The target was a cysteine methyltransferase from Chloroflexota, possibly a single domain of it.

Target sequence: MNEQAASPELPLYERIYALVCQIPPGRVATYGQIANIVGGCSARLVGYAMAALRNMERPEVPWQRVINRSGKISIHDPIGKYHQRELLEQEGVYFDRNDQIDFKEFGWLGPP

Starting nanobody, numbered sequentially along the chain: EVQLVESGGGLVQAGGSLRLSCVASGIIISRHMMAWYRQPPGNERDWVATIIGDLTFYADSVKGRFTVSRDNAKNTLYLQMNSLEPEDTATYYCWDYKSRIWGQGTLVTVSS

In silico complex, binder last:
């Protein structure tokens, strides 16, 4: 009868979160890597999407596994930075003496 | 140059099945979020399905009837359409979110 309404596509942020959920524990991805796979967005927008999780009840999205291309945590706030580090260390991720993660050891190769 | 070429459309009776193909060149589809859209005659293009890695998402109107998949060795995206209804009549397009490239489309006509 009136079934012409299209089902809405997932919003861009939800596509970002869906991809981030595929990063295994103990692996990390960069903002740019996420942006490149999702398409239609920048690394900066991925950063905004990760920050937006503070206002959502989405504990299943492993935002901690997204870091900058230098292998470092981007959060400037010391409490938030420590929190992300702690979550990653609980997953077995190692930070060297320069507070950097070795992508050869811990980098995510992308979805299967 | 990125190209997407859809095929496999045709005329099918209600209740029937078709498998659409989208052969990609200029990208590696396993590294991209990809989608199927469709444009019914005289209407706007509607989202049908999205695939990234092992995750798939479907419009409500096709859930349980359509399956998106890919063959990475052939760099080909598929849409298996079962239990087709006349309302599925449309030109079907594949979409690469990163390159923002559409194919030329393949027409599916479902008769009563």
């Amino acid at each position: 009868m009136n079934e012409q309404a299209a089902s809405p596509e997932l919003p861009l942020y939800e596509r970002i979160y869906a991809l981030v959920c595929q990063i295994p524990p103990g692996r990390v991805a960069t903002y740019g890597q996420i942006a490149n796979i999702v398409g239609g967005c920048s690394a900066r927008l991925v950063g905004y999407a990760m920050a937006a999780l503070r206002n959502m009840e989405r504990p299943e999205v492993p935002w901690q596994r997204v870091i900058n291309r230098s292998g470092k945590i981007s959060i400037h706030d010391p409490i938030g930075k420590y929190h992300q580090r702690e979550l990653l260390e609980q997953e077995g991720v190692y930070f060297d003496r320069n507070d950097q993660i070795d992508f050869k050891e811990f980098g995510w190769l992308g979805p299967p | 140059e990125v190209q997407l070429v859809e095929s496999g459309g045709g005329l099918v009776q209600a209740g029937g099945s078709l498998r659409l193909s989208c052969v990609a060149s200029g990208i590696i589809i396993s590294r991209h979020m990809m989608a199927w859209y469709r444009q019914p005659p005289g209407n706007e293009r509607d989202w049908v399905a999205t695939i990234i890695g092992d995750l798939t998402f479907y419009a409500d109107s096709v859930k349980g009837r359509f399956t998106v998949s890919r063959d990475n060795a052939k760099n080909t995206l598929y849409l298996q359409m079962n239990s087709l209804e006349p309302e599925d009549t449309a030109t079907y397009y594949c979409w690469d979110y990163k390159s923002r490239i559409w194919g030329q489309g393949t027409l599916v006509t479902v008769s009563s």

All structures here were modeled, not measured, so every effect on binding should be read as a prediction.

The first mutant of the nanobody combined S30→D in CDR1 with D54→S in CDR2, and computed binding went down. Binder S30 had only grazed target P111, while binder D54 had rested against target P112. The mutant could not be placed on the target with confidence, and the effects of the two substitutions could not be separated. The starting design remained the baseline.

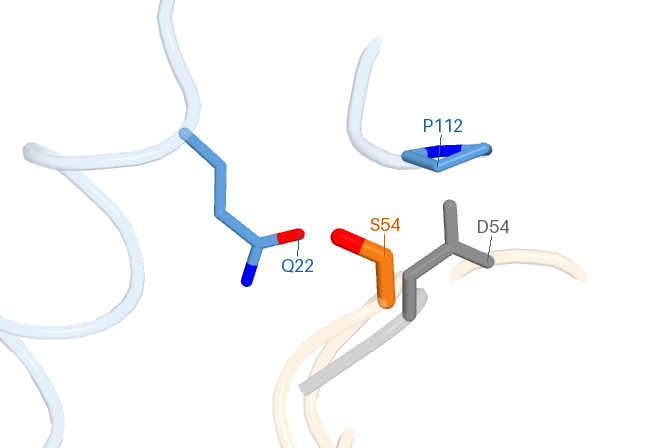
Binder D54→S beside target Q22 and P112, with the old side chain in gray, the new one in orange and target residues in blue. These views use one predicted model apiece and draw its polar contacts as dashes; the description keeps to bonds found in a majority of the models.

Pairing S30→W with Y97→N in CDR3 was predicted to be very harmful. Unlike the lightly engaged S30, binder Y97 had hydrogen-bonded to target E9 and packed against target E9 and R15. No reliable complex emerged. Asparagine lacks the ring and reach of tyrosine, which offered one explanation, although the bulky tryptophan might also have interfered.

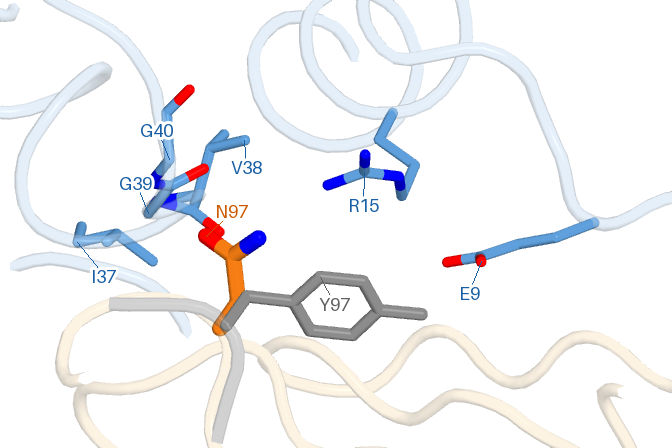
Binder Y97→N, overlaid on the baseline pose, near target E9, R15 and I37 to G40.

With I52→M and L55→V, both in CDR2, predicted affinity decreased sharply. Binder I52 had lain against the nonpolar target residues L19, I37 and P111, with its backbone hydrogen-bonded to target Q22. Binder L55 had covered target A18 and Q22. Both replacements were still hydrophobic, yet the binding mode became uncertain, suggesting that shape mattered at one or both positions.

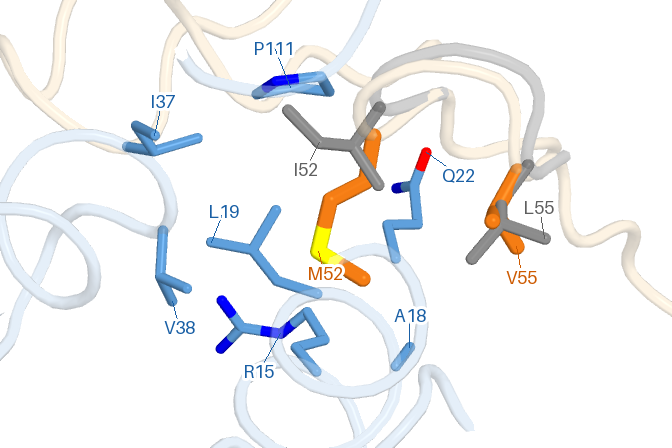
Binder I52→M and L55→V, laid onto the baseline pose, among target A18, L19, Q22, I37 and P111.

The CDR2 substitutions G53→K and F57→E made the nanobody much less likely to bind, by the model. Binder G53 had sat close to target Q22, P111 and P112, and binder F57 had packed against target L10 and A18. Lysine may have crowded the loop, or glutamate may have put a charge against a nonpolar patch. The mutant gave no dependable structure, and neither cause could be singled out.

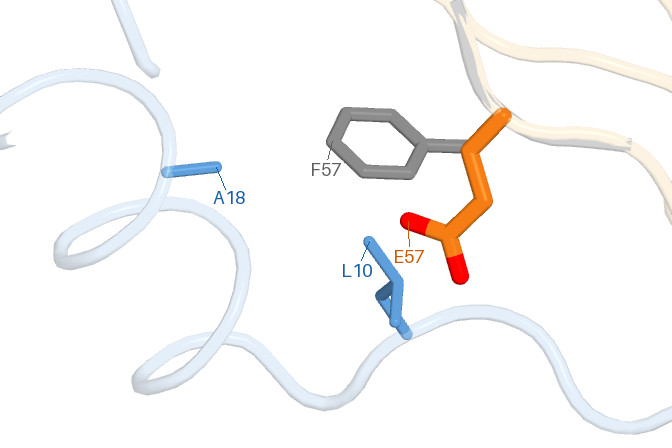
Binder F57→E, superimposed on the baseline pose, with target L10 and A18.

The single substitution H32→R in CDR1 sent computed binding far down. Binder H32 had made only glancing contact with target I37, and the mutant had no well-defined placement. The contacts did not explain so large a loss: a small role at the interface was no guarantee that a residue could be replaced.

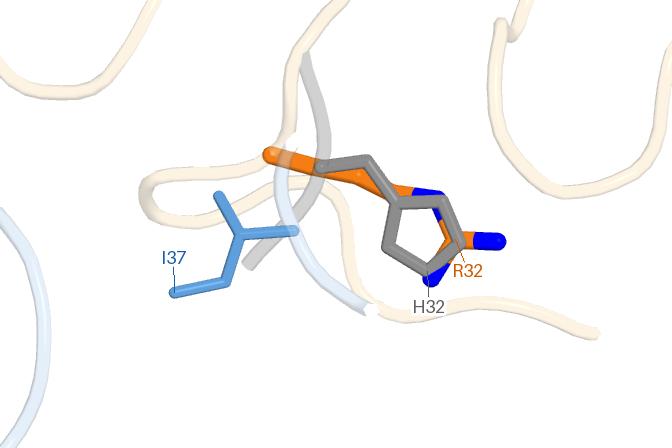
Binder H32→R, overlaid on the baseline pose, next to target I37.

At the neighboring position, M33→L was predicted to be strongly harmful. Binder M33 had packed against target R15 and V38 and shared a main-chain hydrogen bond with target I37. Leucine is similarly nonpolar but shorter and branched, so it may have fitted poorly where the flexible methionine had let the two backbones meet. The mutant's pose was too uncertain to confirm this.

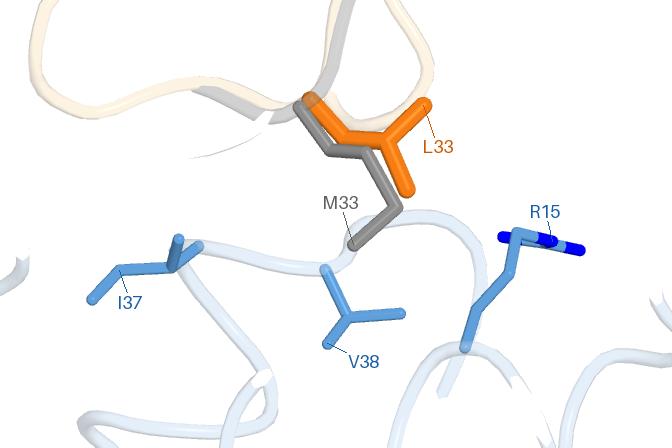
Binder M33→L, laid onto the baseline pose, with target R15, I37 and V38.

With Y97→R, predicted affinity decreased greatly. Arginine might in principle have formed a salt bridge with target E9, the tyrosine's hydrogen-bond partner, but no convincing complex appeared. The substitution removed the aromatic side chain that had lain against target E9 and R15, and a positive charge was apparently no replacement for that fit.

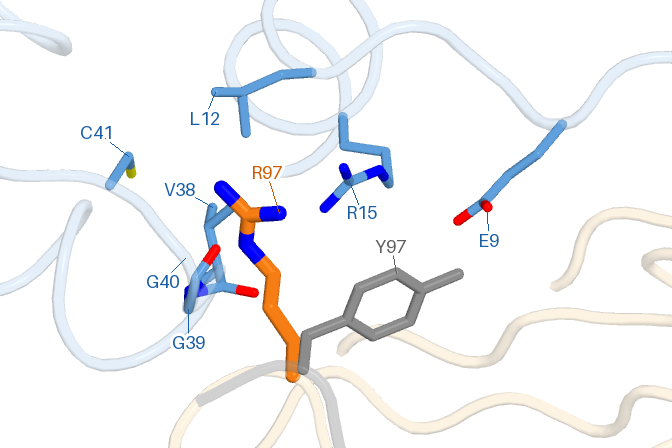
Binder Y97→R, superimposed on the baseline pose, near target E9, L12, R15 and V38 to C41.

The Y97→F mutant was far less likely to bind, by the model. Phenylalanine kept the ring and lacked only the hydroxyl that could hydrogen-bond to target E9. Even so, the nanobody no longer settled into a clear pose. This suggested that ring packing alone was insufficient and that the hydroxyl was an important anchor.

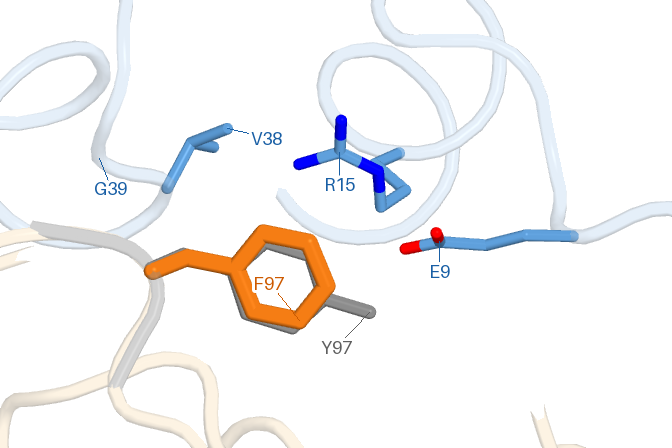
Binder Y97→F, overlaid on the baseline pose, with target E9, R15, V38 and G39.

When M33→L was combined with F57→L, computed binding went down steeply. Binder M33 had packed against target R15 and V38, and binder F57 against target L10 and A18; the mutant had no trustworthy pose. Because M33→L had caused a large predicted loss by itself, this mutant revealed little about leucine at binder position 57.

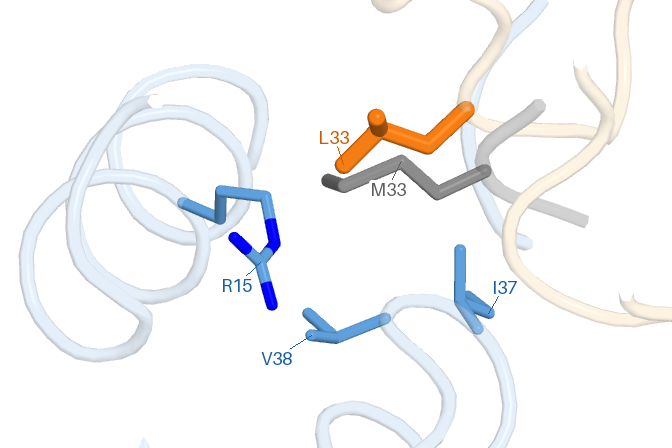
Binder M33→L beside target R15, I37 and V38.

Together, D54→H and Y97→K were predicted to be highly harmful. They replaced the aspartate resting on target P112 and the tyrosine bonded to target E9, and the new contacts could not be assigned reliably. Lysine offered neither ring nor hydroxyl, which fitted the earlier results at binder position 97, though the histidine could have contributed.

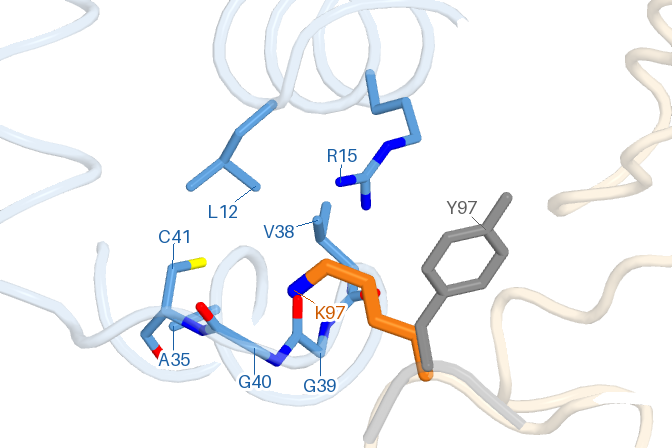
Binder Y97→K, laid onto the baseline pose, near target L12, R15, A35 and V38 to C41.

With L55→G in CDR2, predicted affinity increased. The leucine had packed against target A18 and Q22, whereas glycine only brushed Q22. Elsewhere, binder framework residue W47 gained packing against target L10, and binder D60 lost its backbone hydrogen bond to target S7. The local contacts did not explain the gain, but glycine permits backbone angles that other residues disfavor and may have let the loop settle more comfortably. This mutant became the baseline.

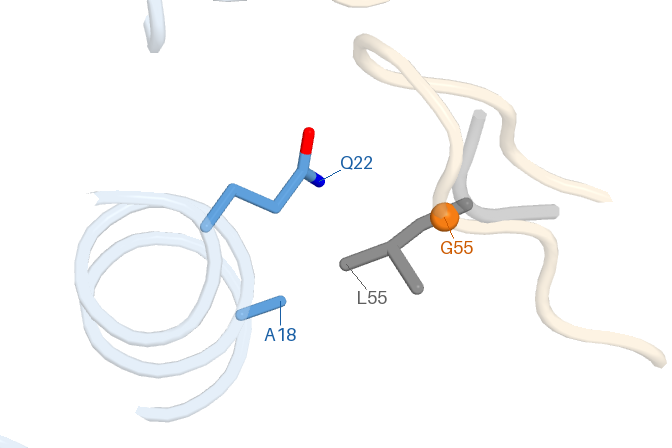
Binder L55→G beside target A18 and Q22.

On that background, S30→R in CDR1 was predicted to be helpful. The serine had scarcely reached target P112, but the longer arginine packed against it, while binder D46 lost its packing against target A6. The extra reach was a plausible cause, since the methylene groups of arginine can lie against a proline ring. S30→R joined L55→G in the baseline.

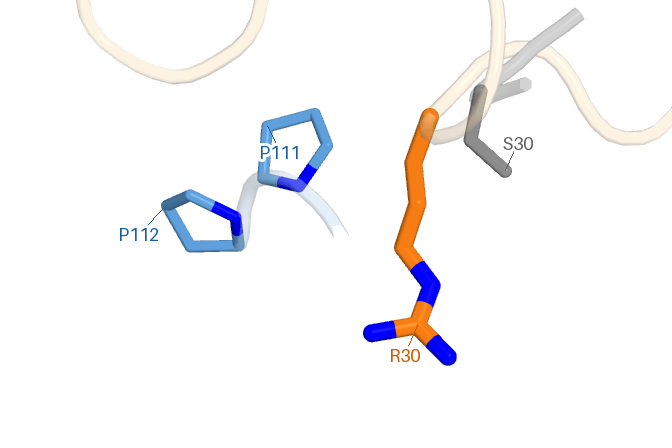
Binder S30→R with target P111 and P112.

The substitution Y97→T made the nanobody much less likely to bind, by the model. The tyrosine had bonded to target E9 and lain against E9 and R15, whereas the mutant could not be positioned reliably. Threonine also carries a hydroxyl, but its side chain was probably too short to deliver it to the same place.

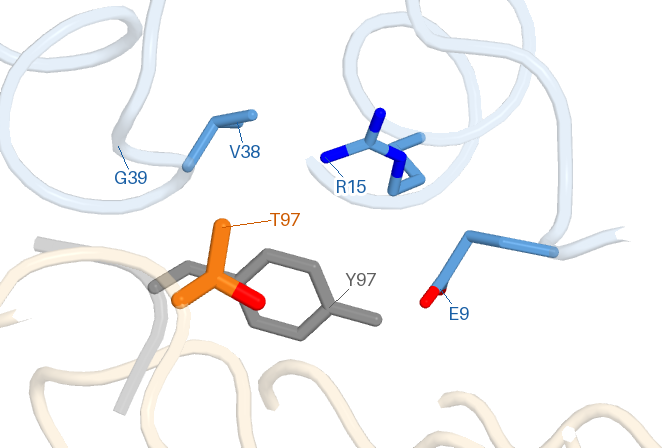
Binder Y97→T near target E9, R15, V38 and G39.

After Y97→Q, predicted affinity decreased sharply, and the complex was poorly defined. Glutamine is longer than threonine and can donate a hydrogen bond, but it lacks a rigid ring. The results at this position suggested that the site formed by target E9 and R15 needed ring and hydroxyl together.

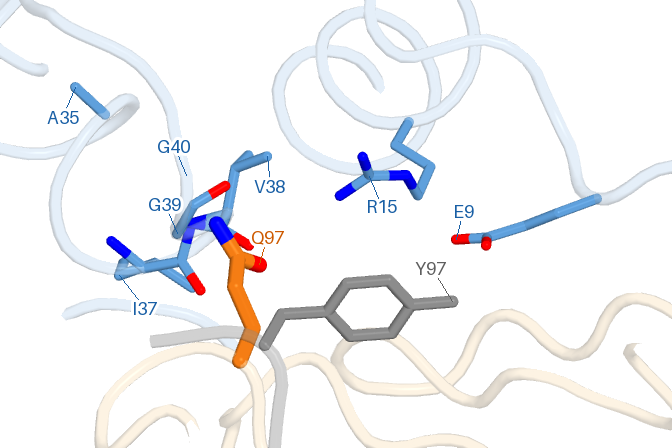
Binder Y97→Q, overlaid on the baseline pose, near target E9, R15, A35 and I37 to G40.

The next mutant carried R31→L in CDR1 and A59→K in CDR2, and computed binding went up greatly. Binder R31 had grazed target I37, and the leucine lightly touched target N36, I37 and L109 to P111. Binder A59 had just reached target S7, and the lysine skimmed target A6 and S7. The clearer change was at binder R30, which gained hydrogen bonds to the backbone of target L109 and P111.

Arginine is well suited to donating hydrogen bonds to backbone carbonyls, and replacing its positively charged neighbor may have helped it into position. Neither substitution was tested alone, however, so the credit belonged to the pair. Both entered the baseline.

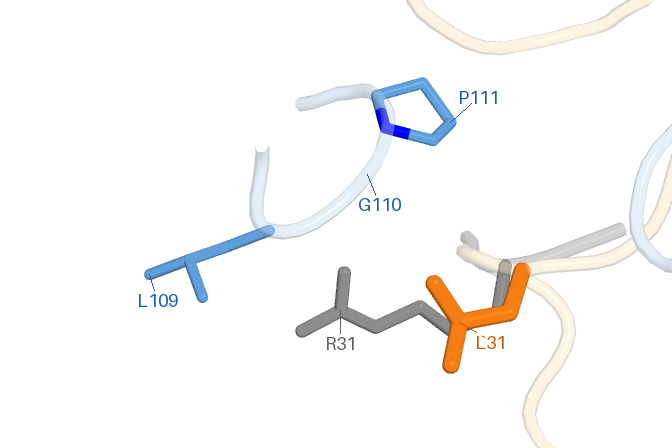
Binder R31→L beside target L109, G110 and P111.

In CDR2, D54→N was predicted to be harmless, leaving computed binding about the same. In this baseline, binder D54 hydrogen-bonded to target Q22 through its backbone, and asparagine kept that bond. A main-chain contact probably had little need of the side chain's charge. The baseline retained aspartate.

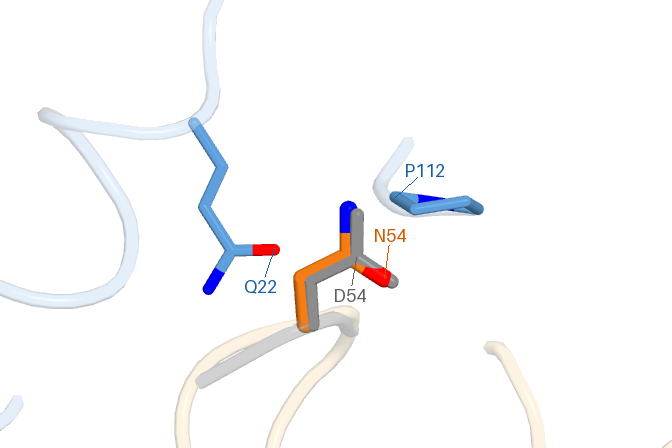
Binder D54→N with target Q22 and P112.

Combining R30→V with G53→Y sent computed binding far down. Binder R30 had hydrogen-bonded to the backbone of target L109 and P111 and packed against target P111 and P112, while binder G53 had just touched target Q22, P111 and P112. The mutant had no credible pose. Valine could not supply those hydrogen bonds, and tyrosine may have been too large for the glycine's space, so either could have been responsible. The baseline was unchanged.

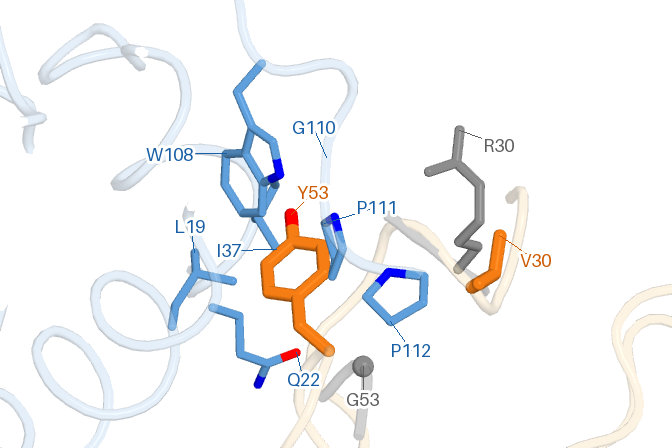
Binder G53→Y and R30→V, laid onto the baseline pose, among target L19, Q22, I37, W108 and G110 to P112.

The best design overall carried S30→R, R31→L, L55→G and A59→K. Its modeled interface was confident, and its predicted affinity was far above that of the starting nanobody.

Final sequence: EVQLVESGGGLVQAGGSLRLSCVASGIIIRLHMMAWYRQPPGNERDWVATIIGDGTFYKDSVKGRFTVSRDNAKNTLYLQMNSLEPEDTATYYCWDYKSRIWGQGTLVTVSS

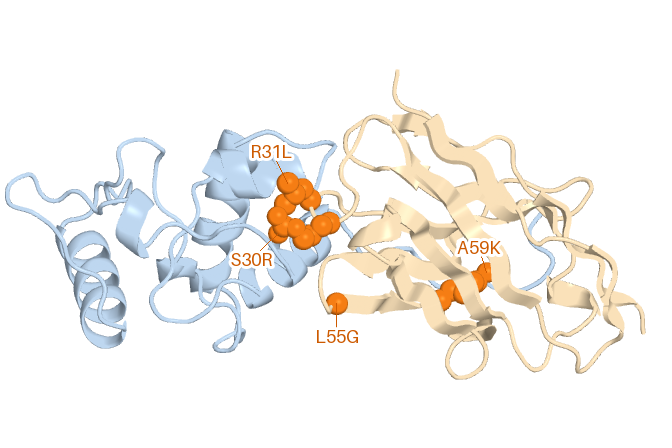
The whole final complex, with the target in pale blue, the binder in pale orange and the side chains that differ from the start as orange spheres.

Against this target, the predictions favored keeping tyrosine at binder position 97, where it bonded to target E9 and packed against R15, and methionine at binder position 33, against target R15 and V38. The best design also kept hydrophobic I52 against target L19, I37 and P111, and F57 against target L10 and A18, although these two were changed only in double mutants. Binder Y37, W47, R70 and K98 supplied further contacts that were never varied.

Around that core, the predictions favored arginine at binder position 30 to engage target L109, P111 and P112, glycine at binder position 55, and binder L31 and K59 as a pair. Binder position 54 accepted aspartate or asparagine. They argued against replacing binder Y97, even with phenylalanine, and against leucine at 33 or arginine at 32. Less certainly, because the evidence came from paired substitutions, they also disfavored a large side chain at binder position 53 and a negative charge at 30 or 57.